# Shaping a minibinder for a divalent cation tolerance protein

The target is a periplasmic divalent cation tolerance protein.

Target sequence: MDSIVLVYTTFSNLEEARAISEELLNKKLIICVNIFPKVNSLYLWKGEIHNSYEIVTIMKSRSDQVDGIIKKIEAMHSYDQPAVIVIPIEKTNKSFTNWVNNVLI

The site includes an acid-rich helix carrying E15, E16, A19, E22 and E23, a second helix ending in A75 and M76, and the loop that follows through D80. The binder has 66 residues and two helices.

Starting binder: SLLDELQTIADTLVDKVIEGKKLIKENGGLYADEIRAIRRDALIAILKVQKLQRKVQAAVDAENNQ

The two are predicted to dock like this:
């Protein structure tokens, strides 16, 4: 089954986001990544709204790579408990699916 | 080859990034700020190796296409 997934995670700095993303690419755990520098994060903590800047990454890969992606990100990430969120994709165009399967043999 | 040697260097640096995280936990956070700084330097070194890998790969590809 050729399921494509998005993998969403965030980082506190661009150096970490780039190094971890390129490591994942070099190990063929992901096929591409969009890196969004300087994202304004709003979140609840101890009953209050907090604001910080983060780096967002959206990665594309195949569902059979997910366990390896999560394990590698968790091991390398500076956060103790990073949010690594996998989003299943219902459908994508055939040429993109074929490209993913060609890269991720 | 040079690409193989660069991959070994990158893999070693990745291992040290992972070990730095483990060291902070094993020591109950003692010297955490200093270890985080060392870890960040290792991440920067990984980026430099990755950049050189791309440059060397491009040269190899150009040579194979002549």
């Amino acid at each position: 089954m050729d399921s494509i997934v998005l993998v969403y995670t965030t980082f506190s700095n661009l150096e970490e986001a780039r190094a971890i993303s390129e490591e994942l690419l070099n190990k063929k755990l992901i096929i591409c990544v969009n890196i969004f520098p300087k994202v304004n994060s709003l979140y609840l903590w101890k009953g209050e709204i907090h604001n910080s800047y983060e780096i967002v990454t959206i990665m594309k890969s195949r569902s059979d790579q997910v366990d390896g992606i999560i394990k590698k990100i968790e091991a390398m990430h500076s956060y103790d408990q990073p949010a690594v969120i996998v989003i299943p994709i219902e459908k994508t165009n055939k040429s993109f699916t074929n490209w993913v399967n060609n890269v991720l043999i | 080859s040079l690409l193989d040697e660069l991959q070994t260097i990158a893999d070693t640096l990745v291992d040290k990034v992972i070990e730095g995280k483990k060291l902070i936990k094993e020591n109950g956070g003692l010297y955490a700020d200093e270890i985080r700084a060392i870890r960040r330097d290792a991440l920067i070194a990984i980026l430099k190796v990755q950049k050189l890998q791309r440059k060397v790969q491009a040269a190899v590809d150009a040579e194979n296409n002549q």

Every structure and binding outcome here is computed, not measured. Each trial alters the parent sequence, meaning the best design so far.

## The target's loop and acidic helix

Problem: Binder R39 hydrogen-bonds to the target's M76 backbone and rests against S78. Is binding diminished in the R39S variant?

Solution: No, it is predicted to be undiminished, and the parent stays. Serine makes no lasting contact, but new interactions, including a salt bridge from binder R36 to target D80, may compensate.

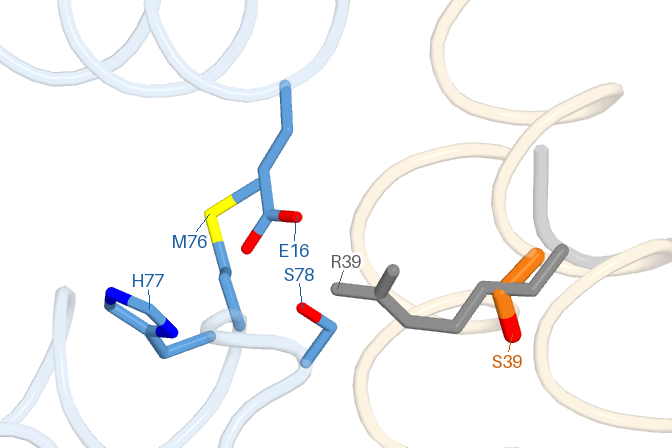
R39S near target M76, H77 and S78, with the old side chain gray, the new one orange and target residues blue. In every panel, a dashed line is a polar contact in that particular model; the discussion ignores those that don't recur across predictions.

Problem: Binder K21 hydrogen-bonds to the backbone of target E74, H77 and Y79. Tell me if K21Y compromises binding.

Solution: Yes, severely in the prediction, with no reliable bound arrangement. Lysine's ammonium group can serve several carbonyls at a helix end, which tyrosine probably cannot imitate.

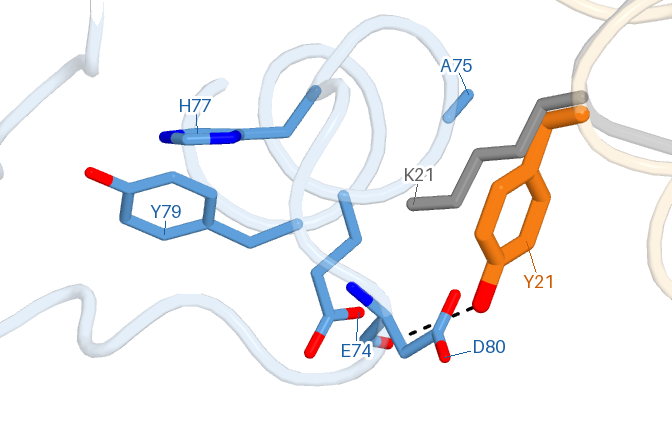
K21Y near target E74, H77 and Y79.

Problem: Binder L47 lies against target E15, R18 and A19. Should I prioritize L47V when choosing which binders to make?

Solution: No particular reason; predicted binding is unchanged and the parent stays. Valine trades target E15 for E22, while binder I44 picks up E15, perhaps covering the loss.

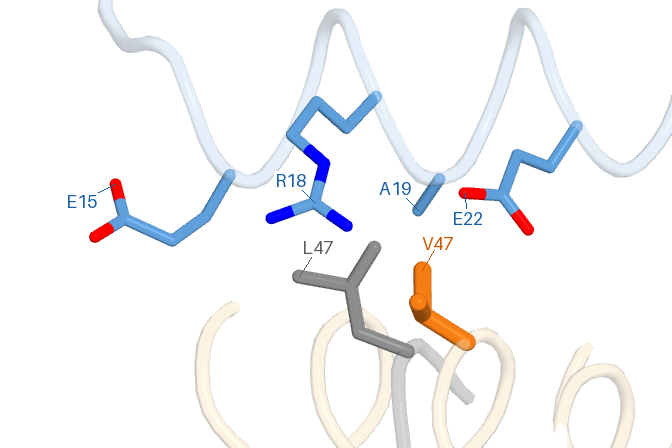
L47V near target E15, R18, A19 and E22.

Problem: Binder K25 has no persistent target contact. How does K25V affect recognition?

Solution: Modelled recognition looks essentially the same, so the parent stands. Valine also stays clear of the target.

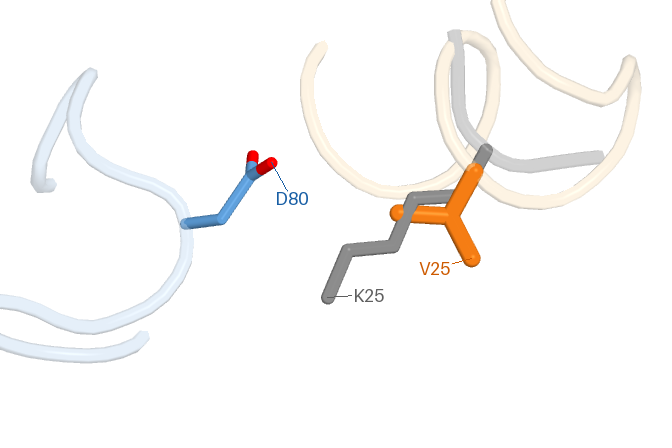
K25V near target D80.

## Around target M76 and E15

Problem: Binder V14 nestles against target E23 and M76. Is binding diminished in V14R?

Solution: Yes, predicted binding is greatly diminished, and no dependable complex emerges. Despite the nearby acid, a long, charged arginine probably cannot fit this snug spot.

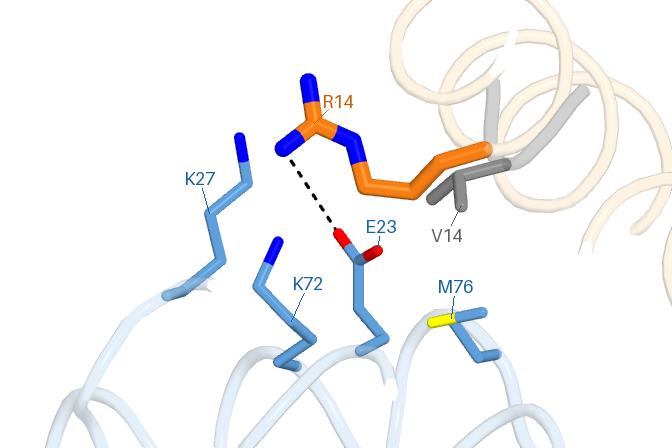
V14R near target E23, K27 and M76.

Problem: Binder R40 forms a salt bridge with target E15. Tell me if R40H compromises binding.

Solution: It doesn't; it strengthens predicted binding and enters the parent sequence. Histidine only grazes target N13 and E15, but binder I44 now meets E15 and binder R54 settles against target E22. The shorter side chain may let the helix seat better.

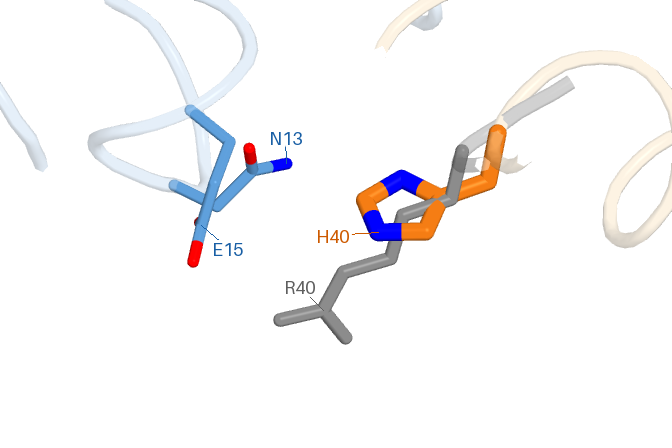
R40H near target N13 and E15.

Problem: Binder I18 covers target A75 and M76. Should I prioritize I18K?

Solution: No, deprioritize it; predicted binding falls steeply, leaving no credible placement. Lysine would presumably put a charge against a nonpolar patch.

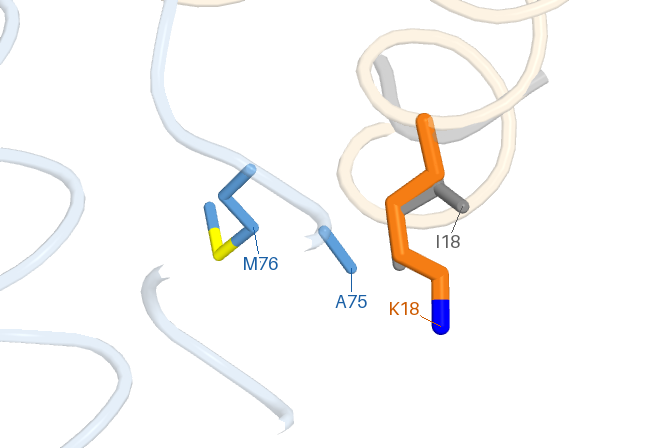
I18K near target A75 and M76.

Problem: Binder R39 still hydrogen-bonds to the target's M76 backbone. What does R39H do to recognition?

Solution: Computed recognition is about the same, and the parent stays. Histidine keeps that bond and touches target S78. Since serine was tolerated too, arginine seems dispensable here.

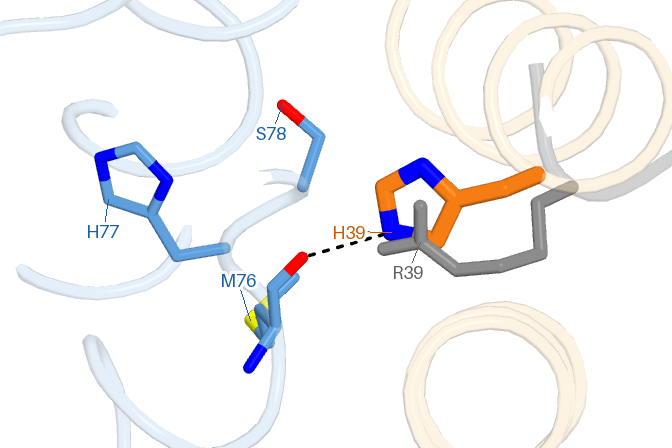
R39H near target M76, H77 and S78.

## Along the target's acidic helix

Problem: Binder D11 pairs with target K27, binder V14 touches target E23 and M76, and binder R54 pairs with target E22. Is binding diminished in D11Y+V14S+R54S?

Solution: Yes, drastically in the model, which finds no trustworthy complex. Removing the charges of two salt bridges and a nonpolar contact could explain it, but no single replacement can be blamed.

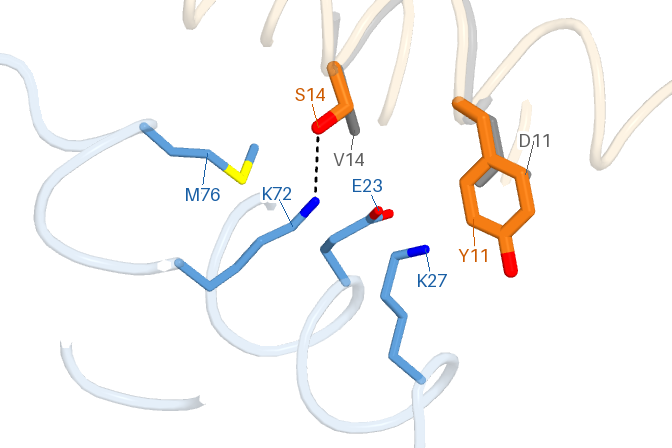
V14S and D11Y near target E23, K27 and M76.

Problem: Binder Q50 hydrogen-bonds to the target's A19 backbone and leans on E22. Tell me if Q50R compromises binding.

Solution: It doesn't; it greatly strengthens predicted binding and joins the parent sequence. Arginine lies along target E22 and N26 and forms a salt bridge with E23, while binder Q7 gains a hydrogen bond to target N26. These gains apparently outweigh the nearness of the target's positive K27.

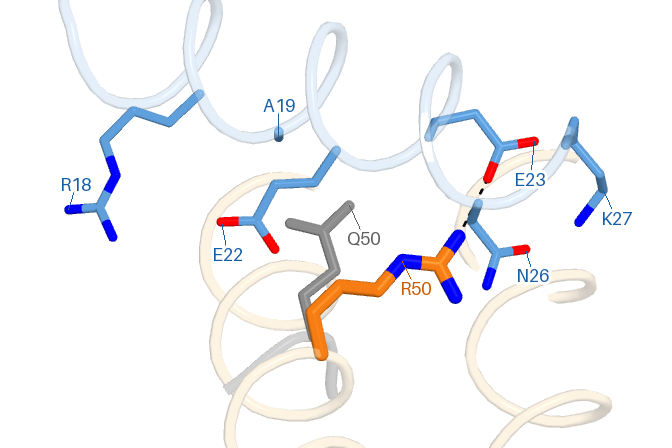
Q50R near target A19, E22, E23, N26 and K27.

Problem: Binder L47 still touches target E15, R18 and A19. With H40 and R50 in the binder, should I prioritize L47V?

Solution: No, deprioritize it; predicted binding falls. Valine holds only target R18 and A19, and this time nothing new offsets losing E15. A neutral replacement can evidently become costly as its surroundings change.

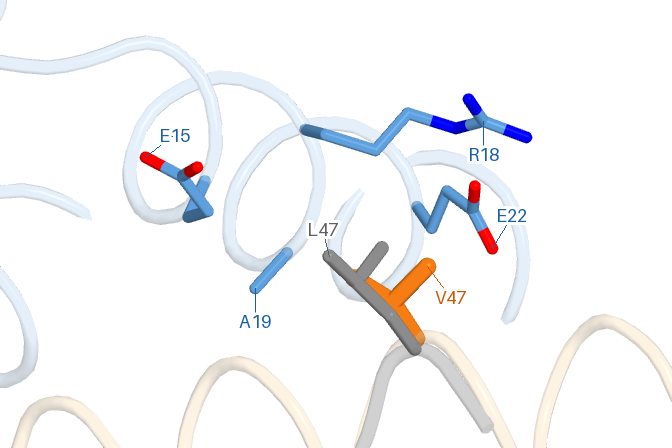
L47V near target E15, R18 and A19.

## The binder's loop and second helix

Problem: Binder Y31 sits in the loop between the helices, without lasting target contact. Can you help me understand how Y31G affects recognition?

Solution: Predicted recognition suffers badly, with no convincing bound structure. Interface contacts don't explain this; glycine may loosen the loop that positions the helices.

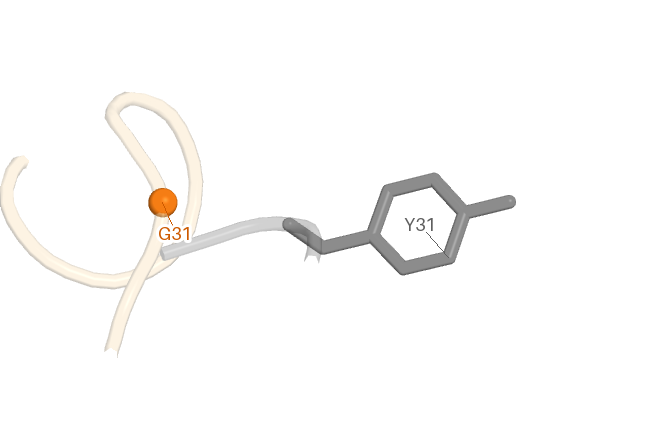
Y31G laid onto the earlier design's pose, with no target residue close enough to draw.

Problem: Binder R39 bonds to the target's M76 backbone, binder L43 touches target E16 and A19, and binder K51 has no regular partner. Is binding diminished in R39M+L43Y+K51E?

Solution: No, predicted binding is enhanced, and all three enter the parent sequence. Binder Y43 keeps the packing and hydrogen-bonds to target E16 and the M76 backbone. Binder M39 only brushes the target, E51 stays clear, and H40 gains a hydrogen bond to target E15. Tyrosine's bridging of two helices is a plausible reason, but its share is not isolated.

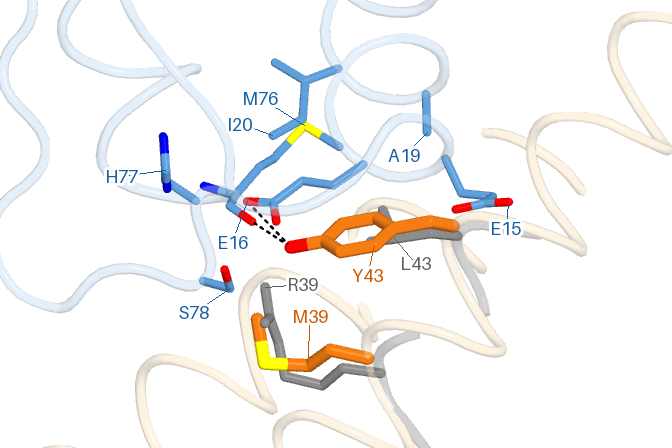
L43Y and R39M near target E16, A19, M76 and S78.

Problem: Binder N64, near the chain's end, makes no stable target contact. Tell me if N64Q compromises binding.

Solution: No, modelled binding is intact, and the parent stays. Glutamine likewise sits away from the interface.

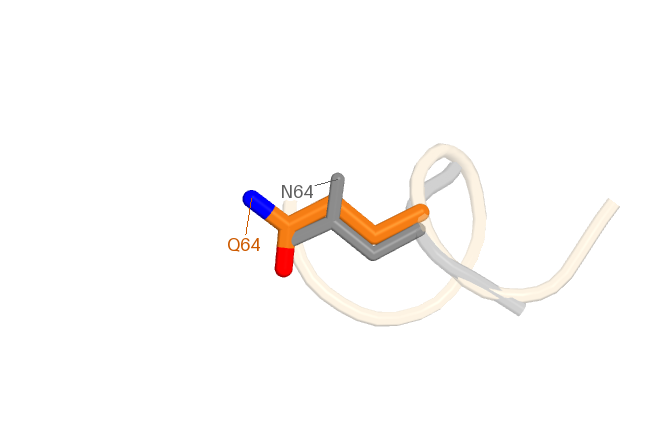
N64Q, with no target residue close enough to draw.

## Around target E22 and the interface rim

Problem: Binder L47 now spans target E15, R18, A19 and E22. Should I prioritize L47Y?

Solution: No, deprioritize it; predicted binding falls. Tyrosine retains target R18 and E22 but loses E15 and A19. With valine also falling short in a recent parent, leucine's size and shape seem the better fit.

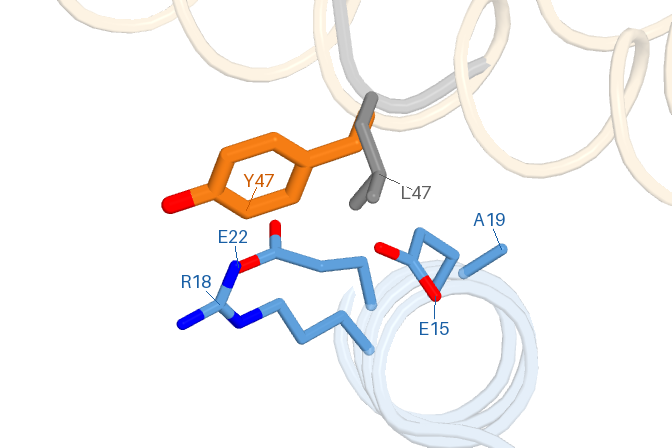
L47Y near target E15, R18, A19 and E22.

Problem: Binder R50 touches target E22 and N26 and pairs with E23. How does R50K affect recognition?

Solution: Computed recognition suffers, so arginine stays. Lysine touches only target E22, and binder Q7 loses its bond to target N26. Charge alone seems insufficient; arginine's reach and broad guanidinium group probably matter.

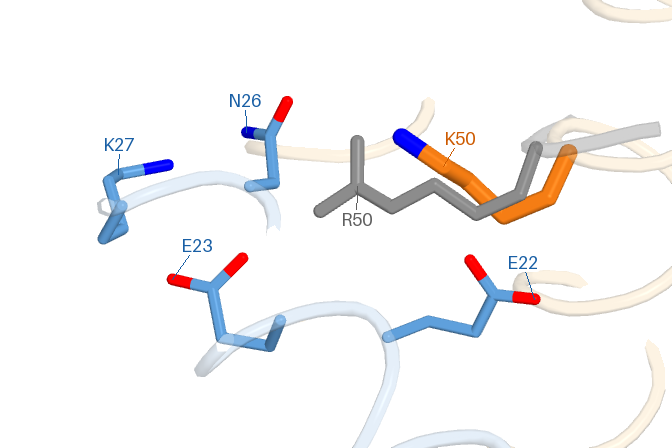
R50K near target E22, E23 and N26.

Problem: Binder K22 has no consistent target partner. Is binding diminished in K22Q?

Solution: No, it is expected to be undiminished, and the parent stands. Glutamine finds no partner either.

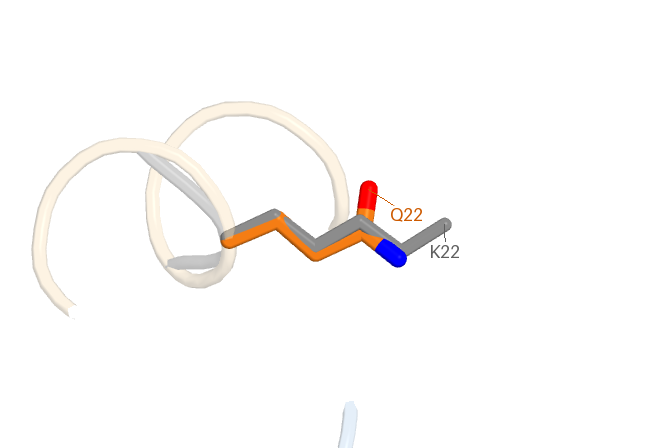
K22Q, with no target residue close enough to draw.

Problem: Binder V17 touches target M76, binder Y43 links target E16, A19 and M76, and binder L47 covers target E15, R18, A19 and E22. Tell me if V17A+Y43V+L47F compromises binding.

Solution: Yes, predicted binding is severely compromised, with no reliable arrangement. Two side chains shrink, tyrosine's hydroxyl disappears and a ring replaces leucine. Any of these could contribute.

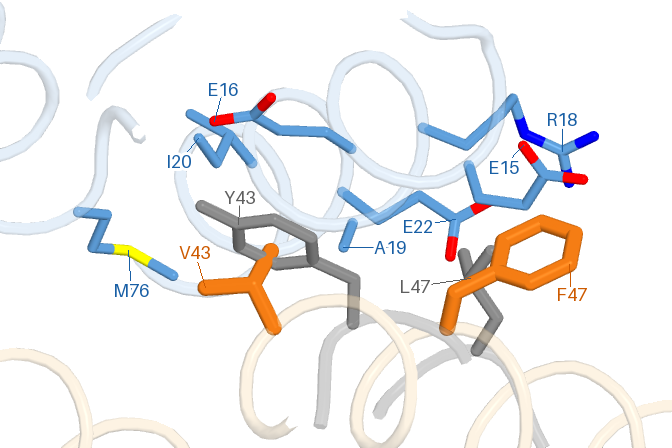
Y43V and L47F near target E16, R18, A19 and M76.

## What the target wants

The best design carries R39M+R40H+L43Y+Q50R+K51E. It is predicted to bind far better than the starting binder, through a confidently modelled interface.

Final binder: SLLDELQTIADTLVDKVIEGKKLIKENGGLYADEIRAIMHDAYIAILKVRELQRKVQAAVDAENNQ

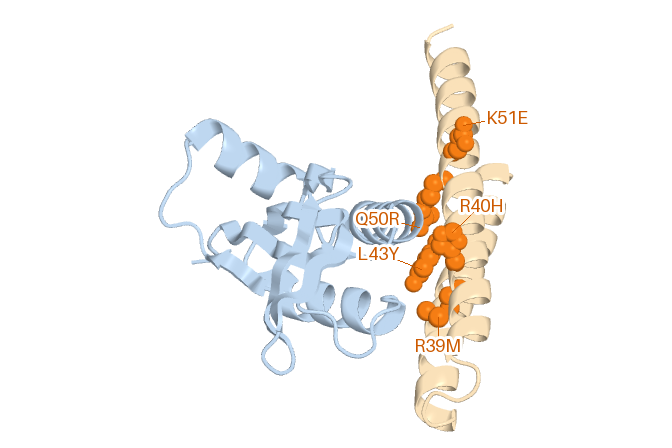
The final complex, with the target pale blue, the binder pale orange and side chains that differ from the start as orange spheres.

On the binder's first helix, the predictions favor nonpolar V14, V17 and I18 around target M76, and K21 to engage the backbone where the target's helix becomes a loop. On the second, they favor histidine at 40 near target E15, leucine at 47 over target A19, and arginine at 50 reaching target E23. Tyrosine at 43 suits target E16 and M76, though it succeeded only in combination. Binder D11, R36 and R54 add salt bridges to target K27, D80 and E22, respectively, but were never tested alone.

Binder positions 22, 25, 39 and 64 tolerate the replacements tried. The predictions argue against long positive side chains at 14 or 18, tyrosine at 21, valine or tyrosine at 47, lysine at 50 and glycine at 31. Even on this acidic surface, a positive charge appears useful only where its shape fits.